The target is a putative AraC family transcriptional regulator from Chitinophagaceae.

Target sequence: MKPLLEKLPLEEDQSFVAKTFRTPHFEVPWHQHPELEIILFLEGEGNAFVGNHVGNFNSGDIFFLGANLPHTFQKATPGLVTAALVIQFLPDCCGKDLWEIPEGKALRNLLDNAACGLKVDPAIALALTPKLQRLEQINGFQRIIGLWDCLDFLSRYDHKSLSSKTMTGVSHKEQERLDSIFHYTIGHYAQGISLDAIAAHAGMSIPAFCHYFRKRTKKTYVEFLNEVRIGKACQQLVDTTKPITEIAFESGFNTLANFNKQFLKLKKMQPREYRNKFSDSRELAAPPQPADNWQAAGMKRYTRV

Starting binder sequence: MSLIEELKDALEKIEKNGLTKRLRNRGYRALAEIQFNADDYSEEELEEVKQILDKYKGVSEFPRDLAIAFILFLESR

Folding the sequences together gives this model.
Amino acid sequence: MKPLLEKLPLEEDQSFVAKTFRTPHFEVPWHQHPELEIILFLEGEGNAFVGNHVGNFNSGDIFFLGANLPHTFQKATPGLVTAALVIQFLPDCCGKDLWEIPEGKALRNLLDNAACGLKVDPAIALALTPKLQRLEQINGFQRIIGLWDCLDFLSRYDHKSLSSKTMTGVSHKEQERLDSIFHYTIGHYAQGISLDAIAAHAGMSIPAFCHYFRKRTKKTYVEFLNEVRIGKACQQLVDTTKPITEIAFESGFNTLANFNKQFLKLKKMQPREYRNKFSDSRELAAPPQPADNWQAAGMKRYTRV
Amino acid sequence: MSLIEELKDALEKIEKNGLTKRLRNRGYRALAEIQFNADDYSEEELEEVKQILDKYKGVSEFPRDLAIAFILFLESR
């Protein structure tokens, strides 16, 4: 089945794509395209891999992805219904010079920041949602005005940057190699992946692979693999009642001790605590927790307007 | 149950029992639907939504985010 989030065909009478997809077969392979992308998750949950960033998505989340930024979204469990509104537009969809007018400074900054991927601030995402949904329902020039209204709205606020800037500007050949490494990891994370195996898959010696991966992702391959494994474990913790020990080993960890260590490092809470906080079957027993991905101290906070 | 009542019920349960994924989804969907269909509501009804959100905004980050979101939405209509 073709991925829903690959480059979408542009209709003859439209300058950009705005379309909602709802499916129990949500699958987005690791890919990139020249269009910028705004994706709103209306339903569902899973992992978000944006450049070298490993994170998650939930209903209500919006991501803004710059041109040629590699990304994939993986649903939490097989068969989980996911609904996503996808907007794809070329940087010059309304003309080459529009970004360069004096009034466009905030928009240019937004686009520059999107080159590393943005997770839209939660309150801004909620406020933006009806504006994005309207893009699917309007036609003609009003559709263009609607897109610009959405971009202007986004440009007024700070959002969470996802990927390191070293991912931008890579050649198609280099991007294909990194895509292959990520794809292999996503497909095999539950088994042992030695440095020898992944280096061989990438067509590199072990020293060359380690240098290449660190240079391109700003993390070691082992760190990346642990992030993928913990992300998968998080989904099993909330979607099943499996024992934590079973989840740890099914996620590819060889010991519960290392699983607990990596989980605490990445999620800032214990696996049982995570399950209690985010599981529907345990919602009344879970204590409130600060969001792990809440923007750090010093983040600009919008005020009531 | 109306969407306004559904939003209020979700916020009451968040205050009483804490945030869960289910309650987050209920609150999000109720507010998103109210916003999308805002032209179907009177100004009094929209003010009621604003007052409900304001009442619960101090409970935790999610009710606060809903309250901020609705203010930003109304300002940008």

All structures and binding effects described here are computed predictions, not measurements.

The first trial makes Leu66→Lys + Ser76→Leu in the binder's fourth helix, and according to the prediction, this variant binds far worse than the starting design. Leu66 originally grazes the target's Leu126, while Ser76 rests against target Phe153 and makes a backbone hydrogen bond with target Lys131. The variant has no reliable docked position, so its contacts cannot be read. A charge beside a hydrophobic residue or added bulk at position 76 could be responsible. Neither mutation is kept.

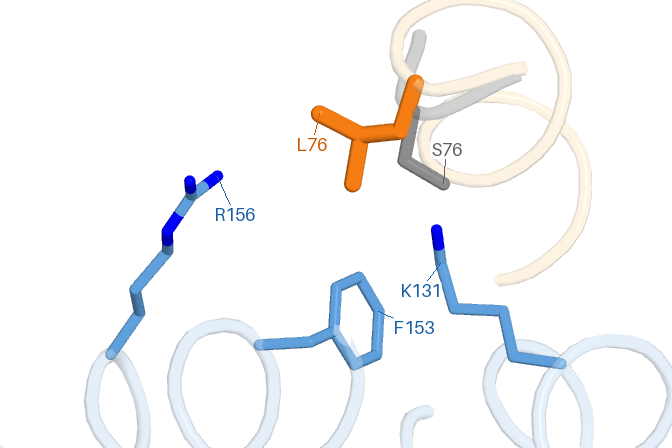
Ser76→Leu is overlaid on the earlier pose near target Lys131, Phe153 and Arg156, with the old side chain gray, the new one orange and target residues blue. In every panel, a dashed line is a polar contact in that particular model; some don't hold up in repeat predictions, and the text doesn't count them.

Relative to the starting design, Asp65→Asn + Ala69→Gly, also in the fourth helix, seems to strongly favor complex formation. Asp65 lies against target Ala123, and the neutral Asn reaches target Pro122 as well. Ala69 packs against target Ala123, Leu126 and Ala127, which Gly only brushes. The binder shifts: its Arg24 gains target Asn58 and its Tyr28 gains target Leu42 and Ser59, while its Ser76 loses both partners and its Phe36 leaves target Pro130. Removing a charge and a methyl group may let it settle better against this largely nonpolar helix, though neither mutation can be credited alone. Both are carried forward.

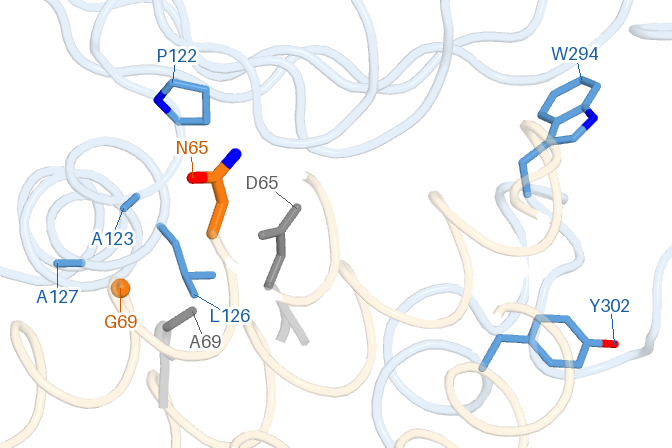
Asp65→Asn + Ala69→Gly is shown with target Pro122, Ala123, Leu126 and Ala127.

Incorporating Arg24→His in the binder's second helix is predicted to boost affinity over the best design so far. Arg packs only against target Asn58. His keeps that contact, adds target Ser59 and hydrogen bonds to its backbone. The compact ring probably places a polar nitrogen there more readily than the long, flexible Arg does. His24 is kept.

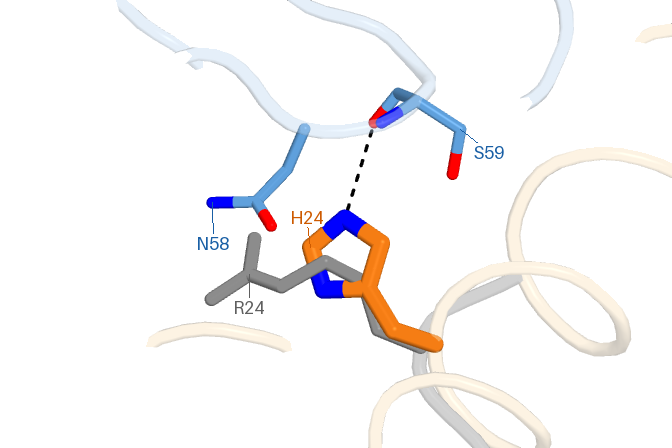
Arg24→His is shown with target Asn58 and Ser59.

The Asn25→Gln + Gly69→Ala variant is modelled as binding far worse than the best design so far. Asn25 hydrogen bonds to the target's Glu45, Ser59 and Gly44 backbone. Gln, one carbon longer, loses all three bonds and only skims target Glu43 and Ser59. The restored Ala69 presses on target Leu126 and Ala127. As the binder moves, its Leu31 and Gln35 stop packing against target Leu126, and its His24 leaves target Asn58. An overlong amide and a methyl group acting as a wedge are both plausible causes. Both mutations are dropped.

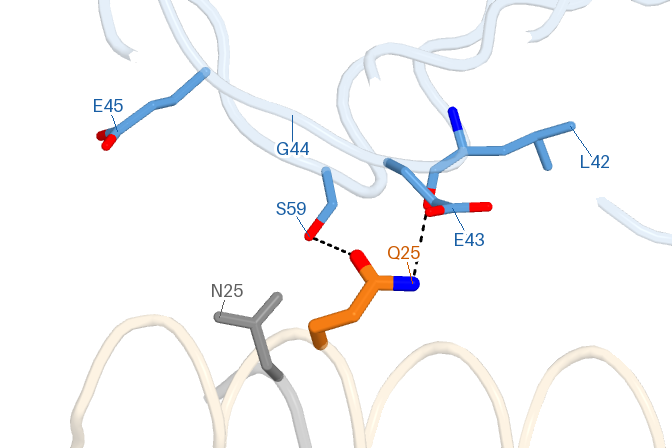
Asn25→Gln is shown with target Leu42, Glu43, Gly44, Glu45 and Ser59.

Relative to the best design so far, Phe36→Glu in the second helix seems to strongly disfavor complex formation. Phe lies across target Gln133, Arg134 and Gln137, whereas Glu makes only glancing contact with Gln133 and forms no salt bridge with Arg134. The pose changes, giving binder Lys21 a salt bridge to target Glu45 but costing binder His24 its packing on target Asn58 and Ser59. A carboxylate may be too costly to strip of water here without a partner. Phe36 stays.

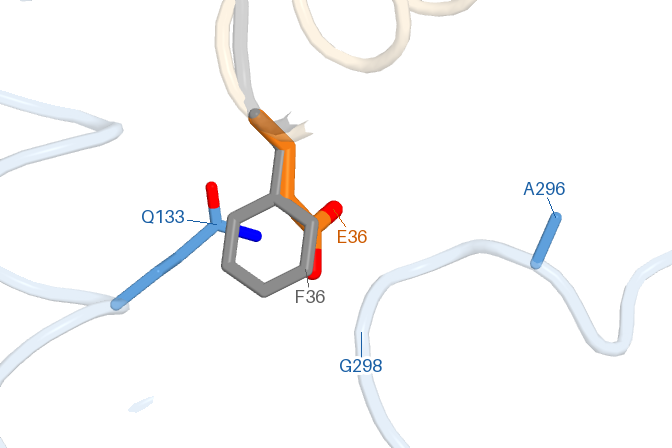
Phe36→Glu is shown with target Gln133, Ala296 and Gly298.

Incorporating Asn25→Glu is expected to reduce affinity relative to the best design so far. Glu packs against target Glu43 and Ser59, but gives up Asn's three hydrogen bonds and brings a negative charge close to target Glu43 and Glu45. Repulsion and the lost bonds likely outweigh a new salt bridge between binder Arg22 and target Glu283. Asn25 is retained.

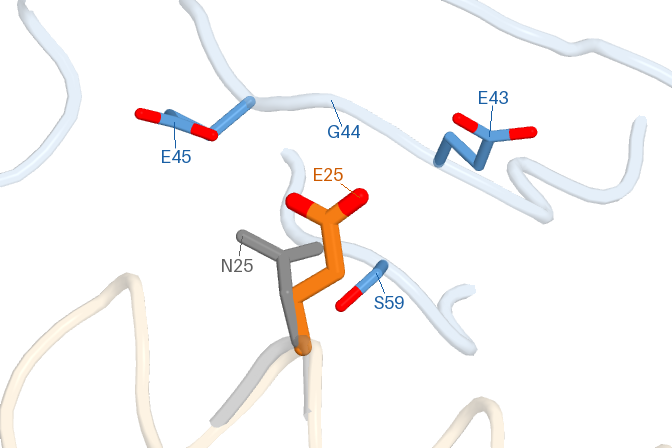
Asn25→Glu is shown with target Glu43, Gly44, Glu45 and Ser59.

According to the prediction, the Gln35→Met + Gly69→Ala variant binds far worse than the best design so far. Gln35, in the second helix, packs against target Leu126 and Pro130 and hydrogen bonds to the Leu126 backbone. Met here keeps only Pro130. Ala69 again presses on target Leu126 and Ala127, and binder Leu72 gains Ala127, but binder Leu31 loses Leu126 and binder His24 loses its packing. Two large predicted losses now share Ala69, which casts suspicion on it without isolating it. Neither mutation is adopted.

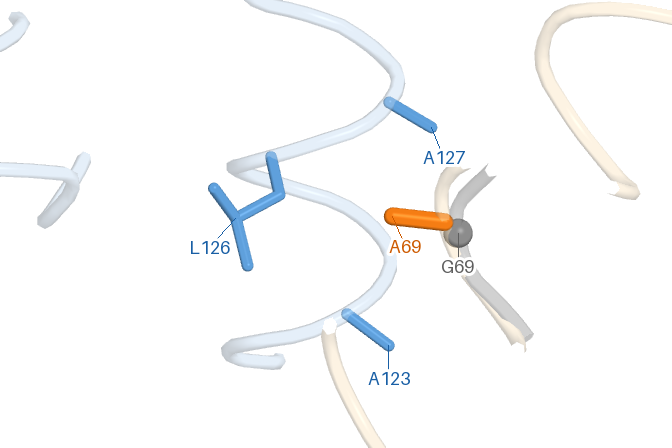
Gly69→Ala is shown with target Ala123, Leu126 and Ala127.

Asn17→Glu, in the binder's first helix, seems to leave complex formation about as favorable as in the best design so far. The pose shifts, but neither side chain makes lasting contact with the target, which may be why the charge is tolerated. The mutation is not kept.

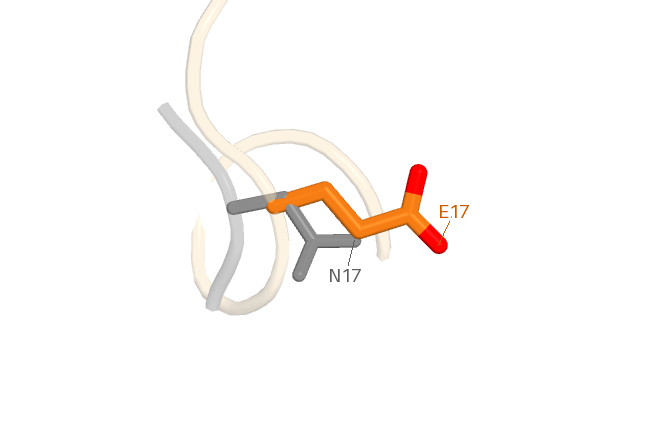
Asn17→Glu is shown with no target residue close enough to draw.

Incorporating Glu6→Ala, also in the first helix, is predicted to leave affinity essentially unaltered. Neither residue steadily touches the target, so the lost charge probably contributes little to the interface. The best design so far stands.

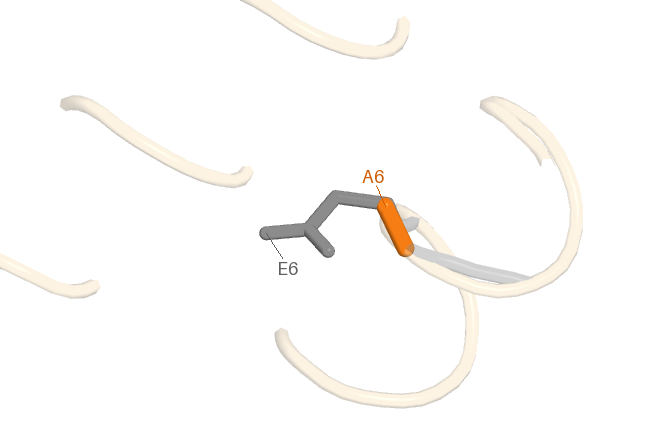
Glu6→Ala is shown without target residues, as none lies near enough.

The Glu33→Lys + Gln35→Met variant is computed to bind better than the best design so far. Position 33, in the second helix, has no steady target contact with either charge. Met35 cannot make Gln's hydrogen bond, but with Gly69 in place it packs against both target Leu126 and Pro130, a nonpolar pair that should suit it. This strengthens the suspicion that Ala69 spoiled the earlier Met35 variant. An indirect contribution from Lys33 remains possible, and both mutations are carried forward.

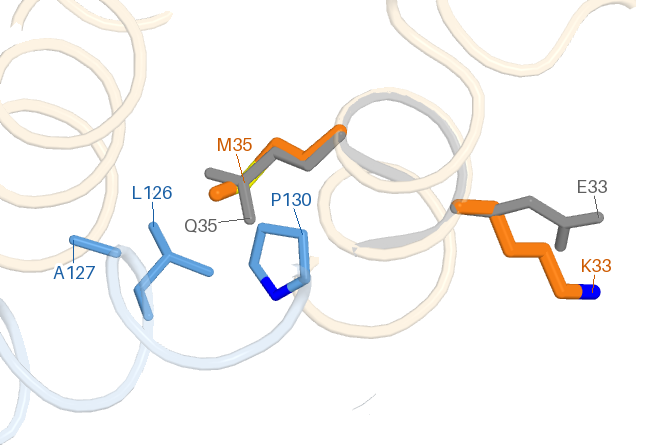
Glu33→Lys + Gln35→Met is shown with target Leu126, Ala127 and Pro130.

Relative to the best design so far, Met35→Phe + Asn65→Arg seems to strongly disfavor complex formation. Phe meets the same target Leu126 and Pro130 as Met, while Arg keeps target Pro122 but loses Ala123. The binder repositions: its Leu72 gains target Ala123 and Ile124, and its Ser76 regains the backbone bond with target Lys131. Meanwhile binder His24 loses its packing and binder Asn25 its bond to target Gly44. Either larger side chain could be levering the second helix out of place. Both are discarded.

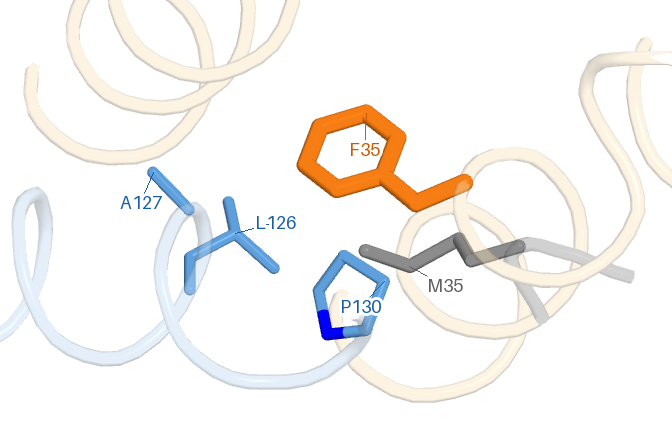
Met35→Phe is shown with target Leu126, Ala127 and Pro130.

Incorporating Ile14→Met + Phe36→Gln is expected to leave affinity about level with the best design so far. Position 14, in the first helix, has no stable target contact before or after. Phe36 now packs against target Gln133 and Arg134, with a backbone hydrogen bond to the latter, and Gln keeps only Gln133. The pose shifts, and binder His24, Asn25 and Tyr28 each lose a contact, so the contacts do not explain the even result. Unless Met14 compensates, the earlier trouble with Glu36 probably reflects its charge more than the missing ring. Neither mutation is kept.

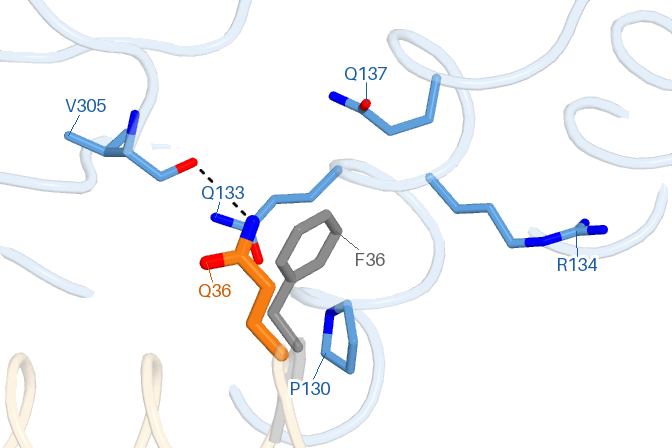
Phe36→Gln is shown with target Pro130, Gln133, Arg134 and Gln137.

According to the prediction, the Gly18→Phe variant binds worse than the best design so far. Neither residue holds a target contact from this loop between the first two helices, yet binder His24 loses its packing on target Asn58 and Ser59 and its hydrogen bond. The loop may need glycine's backbone freedom to position the second helix. Gly18 stays.

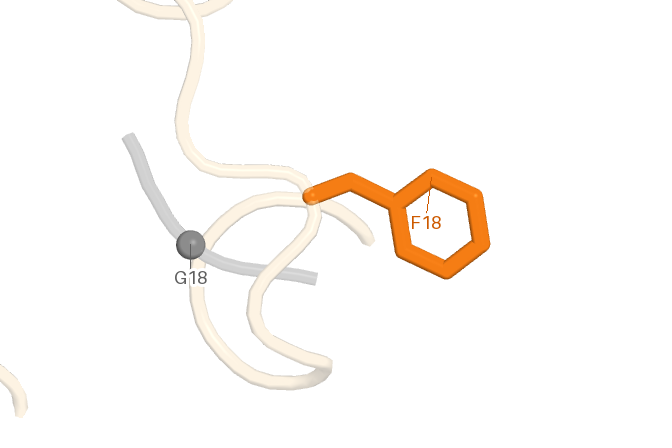
Gly18→Phe is shown with no target residue within drawing range.

Lys21→Ile, in the second helix, seems to leave complex formation about as favorable as in the best design so far. Both side chains lie against target Glu45, and Ile also reaches target Phe278. The binder shifts, losing His24's packing on target Ser59, Asn25's bond to target Gly44 and Tyr28's bond to target Thr129. The new hydrophobic contact may offset those losses. Lys21 is retained.

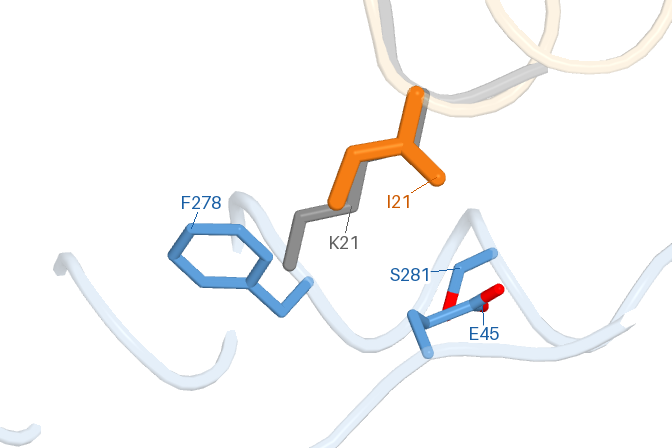
Lys21→Ile is shown with target Glu45, Phe278 and Ser281.

The best design overall carries Arg24→His + Glu33→Lys + Gln35→Met + Asp65→Asn + Ala69→Gly. Its interface is modelled with confidence, and it is predicted to bind far better than the starting design.

Final binder sequence: MSLIEELKDALEKIEKNGLTKRLHNRGYRALAKIMFNADDYSEEELEEVKQILDKYKGVSEFPRNLAIGFILFLESR

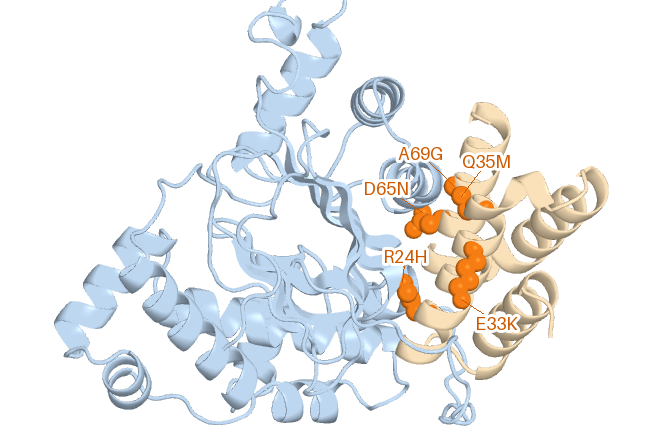
The whole final complex is shown with the target pale blue, the binder pale orange and the side chains that differ from the start as orange spheres.

The predictions favor a binder whose second and fourth helices cover two patches on this target. At the polar patch, they favor His24 against target Asn58 and Ser59, and a short, neutral Asn25 bonding to target Gly44, Glu45 and Ser59. Binder Arg29 pairs with target Glu43, and binder Tyr28 spans the patches from target Leu42 to Leu126 and Thr129, though neither is varied here.

Along the target helix from Pro122 to Arg134, binder Leu31, Leu66, Ile68 and Phe73 supply nonpolar packing. The favored combination adds a flexible hydrophobic Met35, a modest, neutral Asn65 and Gly69, each tested only in paired mutations. Position 36 does well with Phe and appears to accept Gln, while positions 6, 14, 17 and 21 tolerate the substitutions tried.

The predictions argue against Glu at 25 or 36 and against replacing loop Gly18 with a bulky residue. Less certainly, because they come in pairs, they also disfavor Gln25, Phe35, Arg65, Lys66, Ala69 and Leu76. Extra local contact is not enough, as several weaker variants gain packing in one place while loosening binder His24 or Asn25 from the polar patch.